# Shaping a minibinder for a very-short-patch-repair endonuclease

A tryptophan on a helix, surrounded by smaller hydrophobic residues and flanked by acidic ones, marks the site on our target, a very-short-patch-repair endonuclease from Sphingomonadales.

Target sequence: MLHGPKDTQHRARILRQSMTLPEILLWQELRKRPAGLRFRRQHPAGVYVLDFFCPRHRLAVEVDGEVHGRGDAPERDAVRDLWLAADGIRVLRIRAKDVLKDVEAVVLHISTSARG

Starting binder, a helical minibinder of 65 residues: MSPLDRQALEVIERLPLDFAERVLRAIERLLAEARARGDEVAVRITEMLKRMAEEYVARRRREAQ

Here is the predicted structure of the unmutated complex.
Amino acid sequence: MLHGPKDTQHRARILRQSMTLPEILLWQELRKRPAGLRFRRQHPAGVYVLDFFCPRHRLAVEVDGEVHGRGDAPERDAVRDLWLAADGIRVLRIRAKDVLKDVEAVVLHISTSARG
Amino acid sequence: MSPLDRQALEVIERLPLDFAERVLRAIERLLAEARARGDEVAVRITEMLKRMAEEYVARRRREAQ
Repeated sequence: MLHGPKDTQHRARILRQSMTLPEILLWQELRKRPAGLRFRRQHPAGVYVLDFFCPRHRLAVEVDGEVHGRGDAPERDAVRDLWLAADGIRVLRIRAKDVLKDVEAVVLHISTSARG
Repeated sequence: MSPLDRQALEVIERLPLDFAERVLRAIERLLAEARARGDEVAVRITEMLKRMAEEYVARRRREAQ
């Protein structure tokens, strides 16, 4: 079970008020339990919030929209990945445009990554 | 070392040294935030990451000499 401090859980509730179109499209497929995989939305994990999380395989799926890498963004991403890895969580980043282009292919990729 | 510790170490060990030094500073900021919140679990995890990053950076500095 992921650790989520109370303020992170509160932030997760606020963020769930809005989803981008790629996130909506992907969630519509993930909620169908593709390949038997169960995902949760906006799941708290420590100080972070995960877009979609599969508890069984401890796999986080994150939809990356427009890239805004300014300042220390690469270091923050590396720290996030390290922190999640220390909690046993793998992160699969998916480009928003790939979801818009072919969500079924993205779901297959997710299913394959969960096994491996 | 636990399997979870090995996963984090594998990520750290692929970082270039100058980037790993910046990552260590970001870990220190995260630790300060976790302590300010009183999040004991996050403190414990983040302290472990700090030690790993420090050891890696120290080793890489010795190898570069």

All structures and outcomes here are computed, and none has been confirmed by experiment. Each design is made from, and compared with, the best one so far, called the current lead.

## Design 1

Does mutating the binder's alanine 8 to phenylalanine enhance binding to the target?

Prediction: No, it reduces binding.

Ala8, on helix 1, only grazes the target's Leu82 and Ala86. The variant cannot be placed confidently on the target, so crowding by the ring is only a possibility. The starting design remains the current lead.

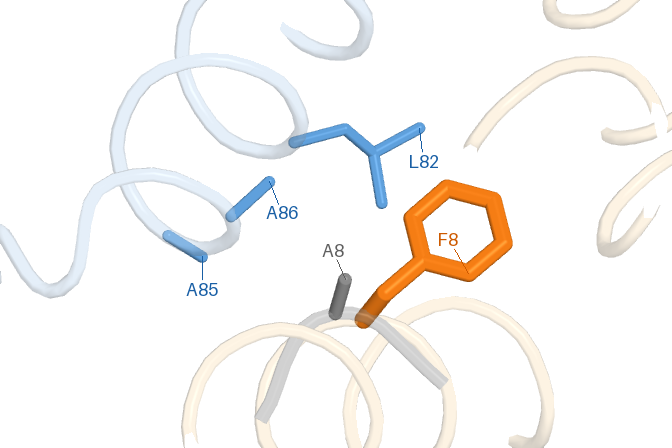
Alanine 8 (gray) to phenylalanine (orange), laid onto the earlier pose, with target Leu82, Ala85 and Ala86 (blue). These views use one predicted model apiece and draw its polar contacts as dashes; some don't hold up in repeat predictions, and the text doesn't count them.

## Design 2

Do phenylalanine 19 to lysine and alanine 42 to serine push affinity up or down?

Prediction: Down.

Phe19, on helix 2, rests against the target's Pro74, Glu75 and Ala78, while Ala42, on helix 3, brushes its Trp83. Both mutations add polarity, but no reliable pose emerges and their effects cannot be separated. Neither is kept.

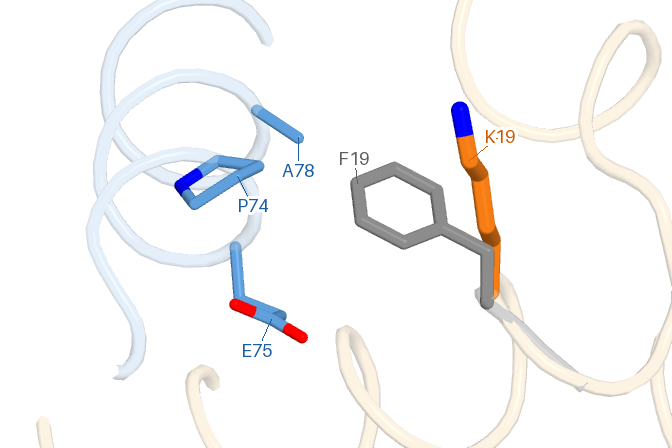
Phenylalanine 19 to lysine, laid onto the earlier pose, with target Pro74, Glu75 and Ala78.

## Design 3

Does phenylalanine 19 to tyrosine do anything to binding at all?

Prediction: Yes, it weakens it.

An added hydroxyl is enough to leave the binder's placement uncertain. The target patch from Pro74 to Ala78 may prefer a wholly nonpolar partner, and Phe19 stays.

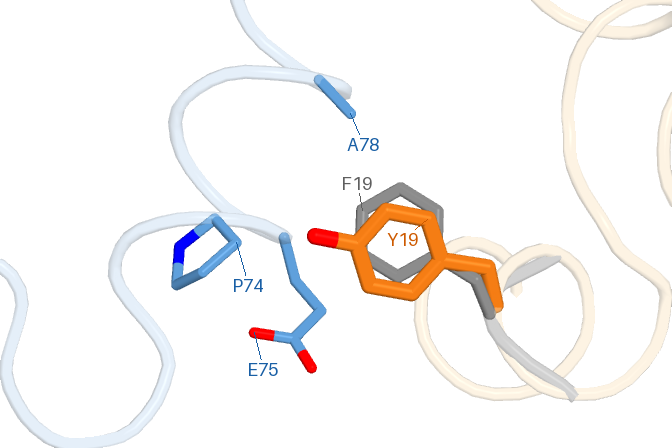
Phenylalanine 19 to tyrosine, overlaid on the earlier pose, with target Pro74, Glu75 and Ala78.

## Design 4

Would leucine 4 to glycine make a stronger or a weaker candidate?

Prediction: Stronger, it seems.

Leu4, on helix 1, lies against the target's Gly88, whereas Gly4 only skims its Ala85 and Ala86. Binder Leu49 also loses contact with Ala86. Reduced contact does not explain the gain, although bulk may be awkward at this edge. This design becomes the current lead.

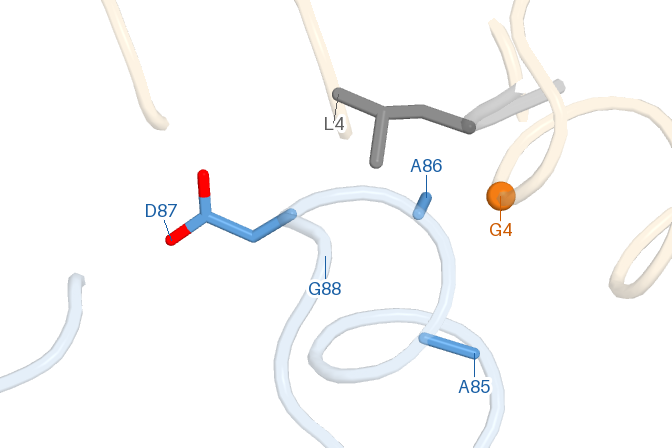
Leucine 4 to glycine, with target Ala85 through Gly88.

## Design 5

Do glutamine 7 to glycine and isoleucine 27 to tryptophan enhance binding?

Prediction: No, they reduce it greatly.

In the current lead, Gln7 on helix 1 grazes target Ala85, and Ile27 on helix 2 meets target Val79. The variant has no dependable pose. Glycine may loosen its helix, or tryptophan may be too large; both are dropped.

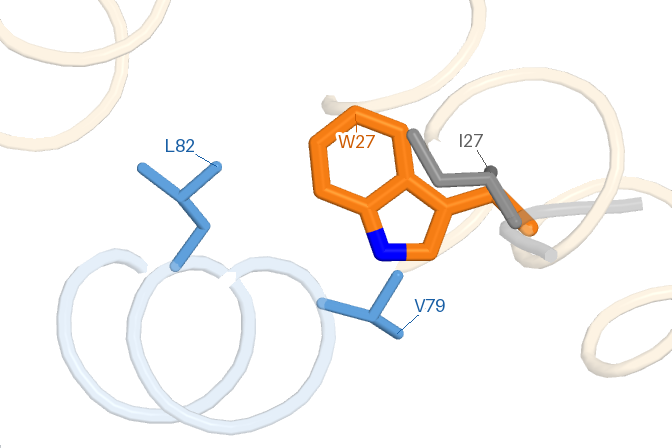
Isoleucine 27 to tryptophan, with target Val79 and Leu82.

## Design 6

Does phenylalanine 19 to isoleucine push affinity up or down?

Prediction: Far down.

Isoleucine is hydrophobic too, yet the binder no longer settles into a clear position. Its shorter, branched shape perhaps fails to cover the target's Pro74, Glu75 and Ala78 as the ring does. Phe19 is retained.

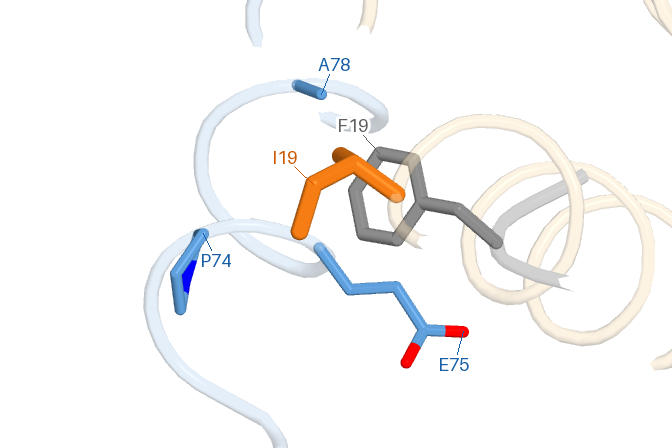
Phenylalanine 19 to isoleucine, with target Pro74, Glu75 and Ala78.

## Design 7

Do aspartate 5 to leucine and phenylalanine 19 to tryptophan affect binding at all?

Prediction: Yes, they weaken it sharply.

Asp5, on helix 1, scarcely reaches target Ala86. Tryptophan may overfill the space beside target Pro74, but with paired mutations and no trustworthy pose, the cause stays open. Neither is carried forward.

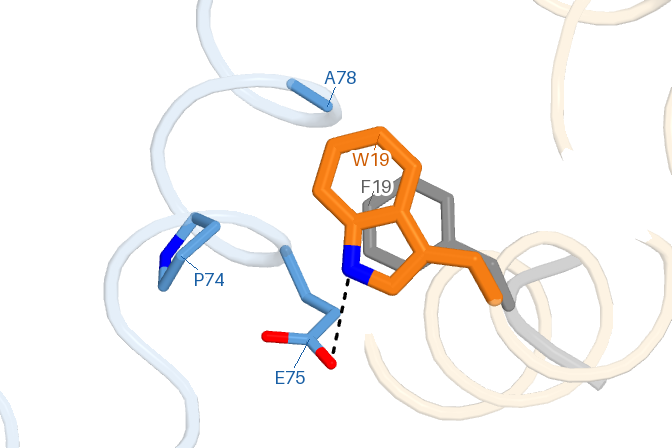
Phenylalanine 19 to tryptophan, with target Pro74, Glu75 and Ala78.

## Design 8

Would isoleucine 12 to serine with leucine 30 to tyrosine make a stronger or a weaker candidate?

Prediction: Much weaker, it seems.

Ile12, on helix 1, covers target Leu82, and Leu30, on helix 2, sits against target Val47 and Trp83. The new contacts are uncertain. Serine plausibly supplies too little nonpolar surface, or tyrosine too much bulk. The current lead stands.

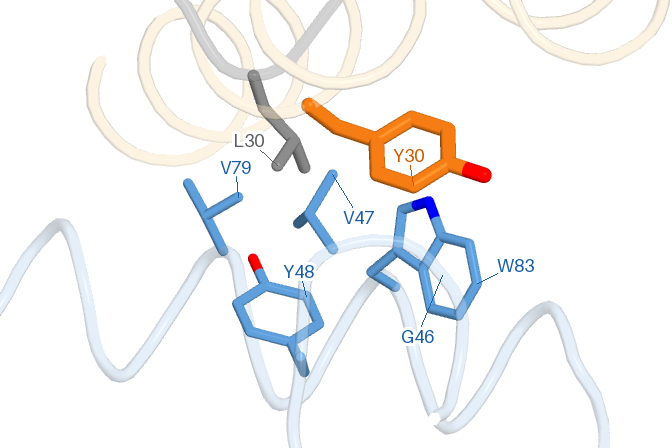
Leucine 30 to tyrosine, laid onto the earlier pose, with target Val47, Tyr48, Val79 and Trp83.

## Design 9

Do glycine 4 to methionine and alanine 42 to glutamate enhance binding?

Prediction: No, they reduce it.

Both positions go from glancing contact to packing: Met4 on target Ala86, Asp87 and Gly88, and Glu42 on target Trp83. Meanwhile, binder Leu30 loses target Val47, and binder Ile45 loses Asp87. The added bulk may displace better packing, so the extra contact need not help. Both mutations are discarded.

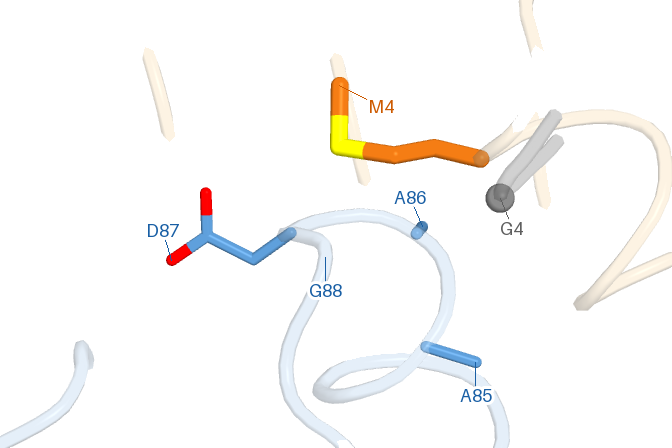
Glycine 4 to methionine, with target Ala85 through Gly88.

## Design 10

Does valine 41 to histidine move affinity up or down?

Prediction: Up, by a large margin.

Val41, on helix 3, has no lasting contact with the target. His41 packs against target Asp87 and hydrogen-bonds to it. Histidine offers an acidic residue a hydrogen-bond donor that valine's side chain lacks, which probably explains the gain. This design becomes the current lead.

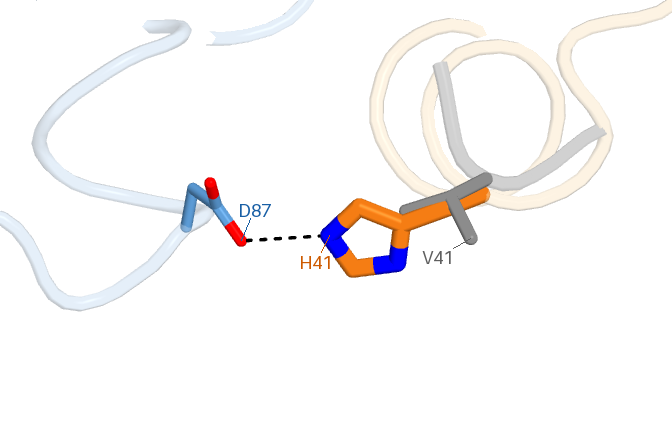
Valine 41 to histidine, with target Asp87.

## Design 11

Does phenylalanine 19 to glutamate do anything to binding?

Prediction: Yes, it weakens it.

Glu19 keeps none of the ring's contacts. Target Glu75 also loses its salt bridge with binder Arg22 and its packing with Arg22 and binder Val23. Repulsion between the glutamates may compound the loss of nonpolar surface. Phe19 stays.

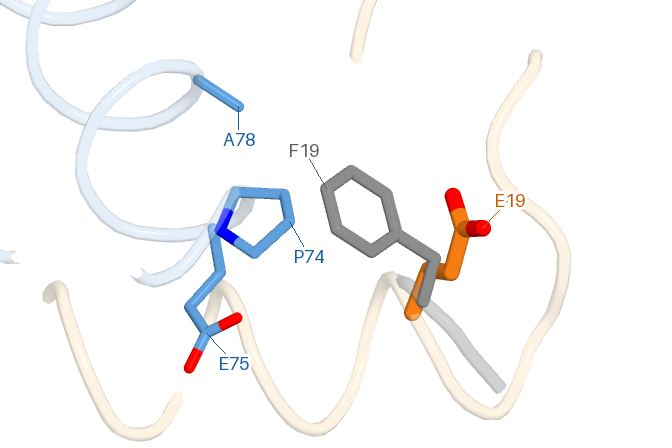
Phenylalanine 19 to glutamate, with target Pro74, Glu75 and Ala78.

## Design 12

Would leucine 49 to glutamine give a stronger or a weaker binder?

Prediction: Much weaker, it seems.

Leu49, on helix 3, nestles against the target's Leu82 and Trp83. Glutamine yields no convincing pose, perhaps because its amide is costly to bury among hydrophobic residues. The current lead is unchanged.

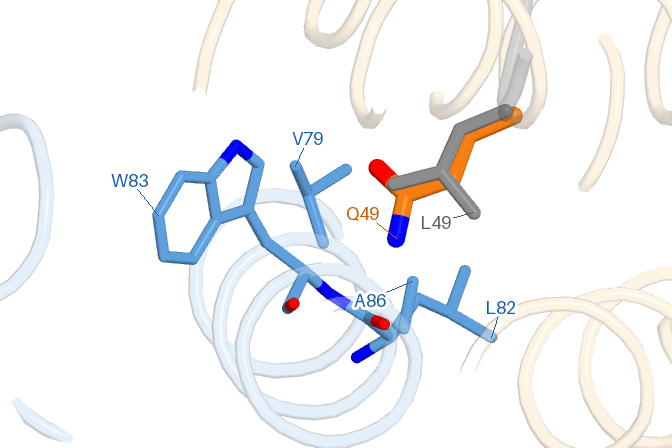
Leucine 49 to glutamine, overlaid on the earlier pose, with target Val79, Leu82, Trp83 and Ala86.

## Design 13

Does histidine 41 to serine enhance binding?

Prediction: No, it reduces binding.

Serine can hydrogen-bond, but it appears too short to reach target Asp87, and both the bond and the packing disappear. A new salt bridge from binder Arg29 to target Asp72 evidently does not compensate. His41 is kept.

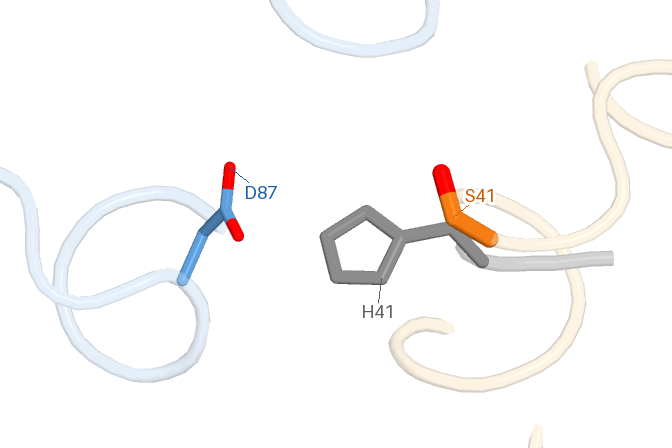
Histidine 41 to serine, with target Asp87.

## Design 14

Does leucine 49 to phenylalanine push affinity up or down?

Prediction: Steeply down.

The side chain stays nonpolar, yet the complex can no longer be modelled with confidence. Taken with the glutamine result, this suggests that the space beside target Leu82 and Trp83 selects for shape as well as hydrophobicity. Leu49 remains.

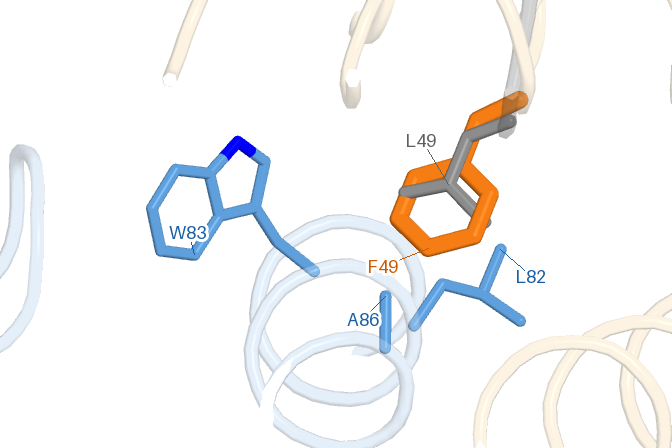
Leucine 49 to phenylalanine, with target Leu82, Trp83 and Ala86.

## Design 15

Does leucine 30 to methionine change binding at all?

Prediction: Yes, it weakens it.

Leu30 touches the target's Val47, Tyr48 and Trp83. Methionine keeps the aromatic partners but loses Val47, suggesting that leucine's branched tip fills this corner better. The mutation is set aside.

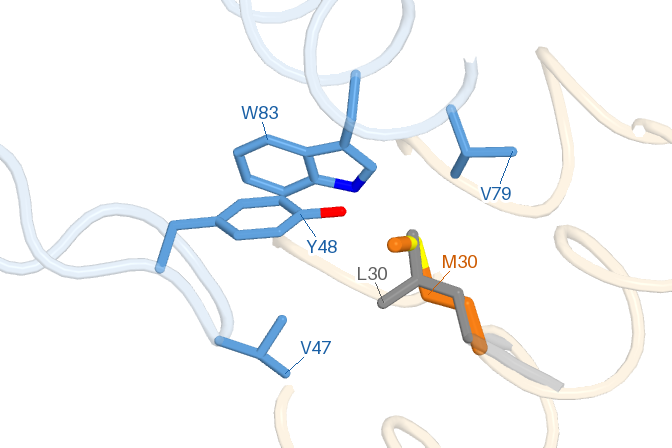
Leucine 30 to methionine, with target Val47, Tyr48, Val79 and Trp83.

## Design 16

Would aspartate 5 to alanine with arginine 37 to methionine make a stronger or a weaker candidate?

Prediction: Stronger, it seems.

On helix 2, Arg37 meets target Val47, while Met37 also covers the adjoining Gly46. Position 5 still only brushes target Ala86, and binder Ile45 shifts from target Asp87 to Ala86. Methionine may suit the nonpolar loop, and alanine may steady helix 1, but neither can be credited alone. Both enter the current lead.

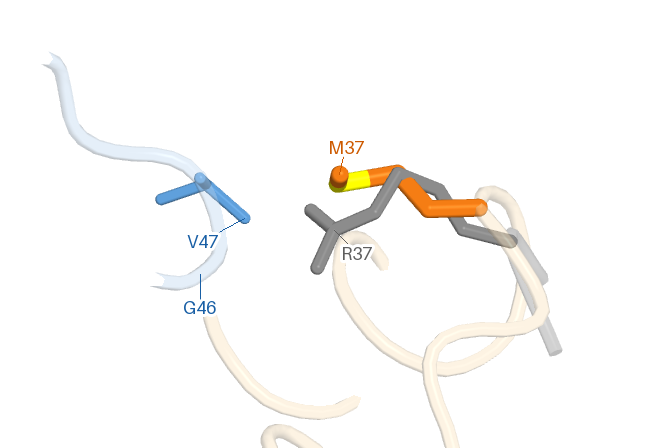
Arginine 37 to methionine, with target Gly46 and Val47.

## Design 17

Does phenylalanine 19 to methionine enhance binding?

Prediction: No, binding is essentially unaltered.

Met19 holds the target's Pro74 and Glu75 but not Ala78, while binder Val23 gains target Val79. A flexible nonpolar chain can apparently stand in for the ring. With no clear advantage to switching, the current lead keeps Phe19.

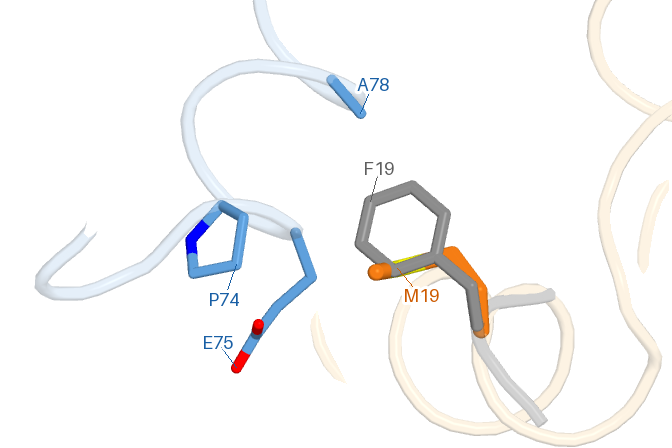
Phenylalanine 19 to methionine, with target Pro74, Glu75 and Ala78.

## Design 18

Do phenylalanine 19 to tyrosine and leucine 49 to alanine send affinity up or down?

Prediction: Far down.

Tyr19 packs against target Pro74 and Glu75 and hydrogen-bonds to their backbone, but loses Ala78. Ala49 retains target Leu82 while giving up Trp83 and Ala86, and binder His41 stops packing against target Asp87. New contacts from binder Val23, Ile45 and Met48 do not rescue the design. Tyrosine alone is unfavorable in design 3, and alanine may add a cavity. Neither is kept.

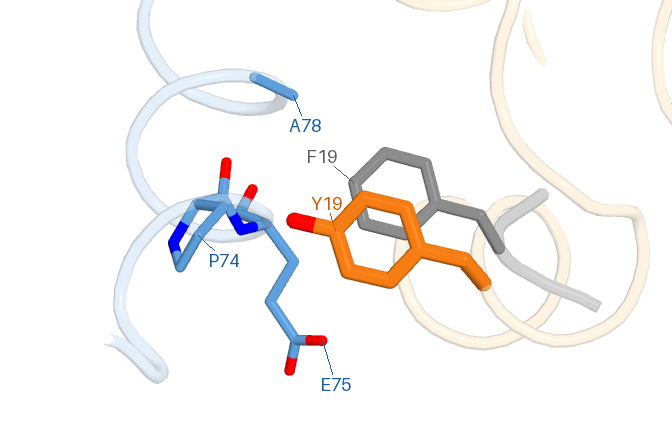
Phenylalanine 19 to tyrosine, with target Pro74, Glu75 and Ala78.

## Design 19

Does arginine 22 to serine do anything to binding at all?

Prediction: Not really, it is about neutral.

Ser22, on helix 2, still lies against target Glu75 but cannot form arginine's salt bridge. That bridge seems to contribute little, as is common for charge pairs near water. The current lead stands.

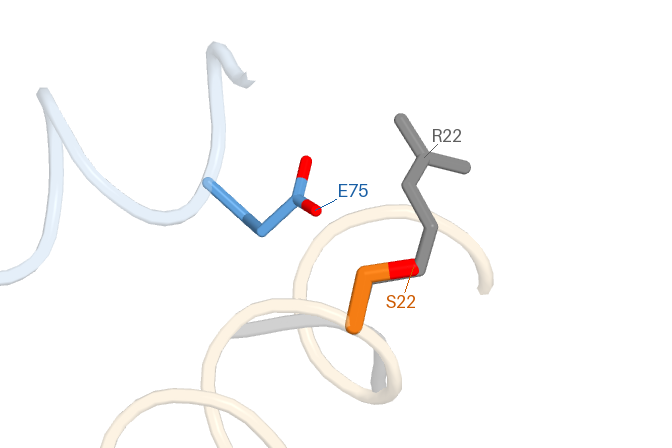
Arginine 22 to serine, with target Glu75.

## What this target wants

The best design overall is design 16, which is predicted to bind far better than the start. It carries leucine 4 to glycine, aspartate 5 to alanine, arginine 37 to methionine and valine 41 to histidine.

Final sequence: MSPGARQALEVIERLPLDFAERVLRAIERLLAEARAMGDEHAVRITEMLKRMAEEYVARRRREAQ

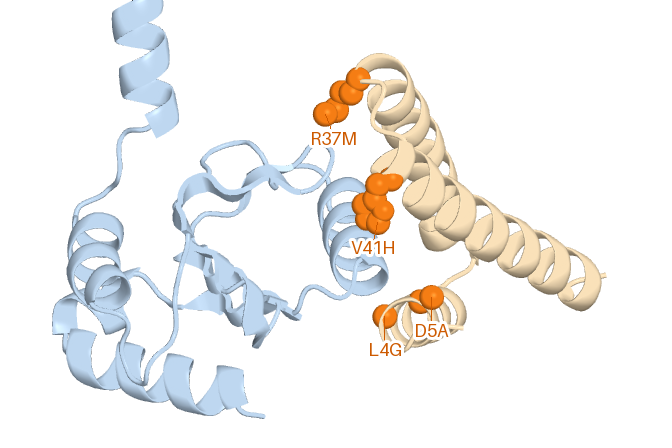
The final complex, with the target in pale blue, the binder in pale orange and side chains that differ from the start as orange spheres.

The predictions favor a closely fitted hydrophobic surface around the target's Leu82 and Trp83, with leucine at binder positions 30 and 49. In the model, binder Val11, Ile12, Ile27 and Ile45 extend that surface, and Thr46 hydrogen-bonds to Trp83. At binder position 19, phenylalanine or methionine suits the patch around target Pro74 and Glu75.

At the rim, the predictions favor histidine at binder position 41 to reach target Asp87, and glycine at position 4. Ala5 and Met37 are supported only as a pair, while the salt bridge from Arg22 appears optional.

They disfavor charged residues, tyrosine or isoleucine at position 19, phenylalanine at 8 or 49, glutamine at 49, methionine at 30 and serine at 41. Fit appears to matter as much as hydrophobicity, and added contacts alone do not ensure better predicted binding.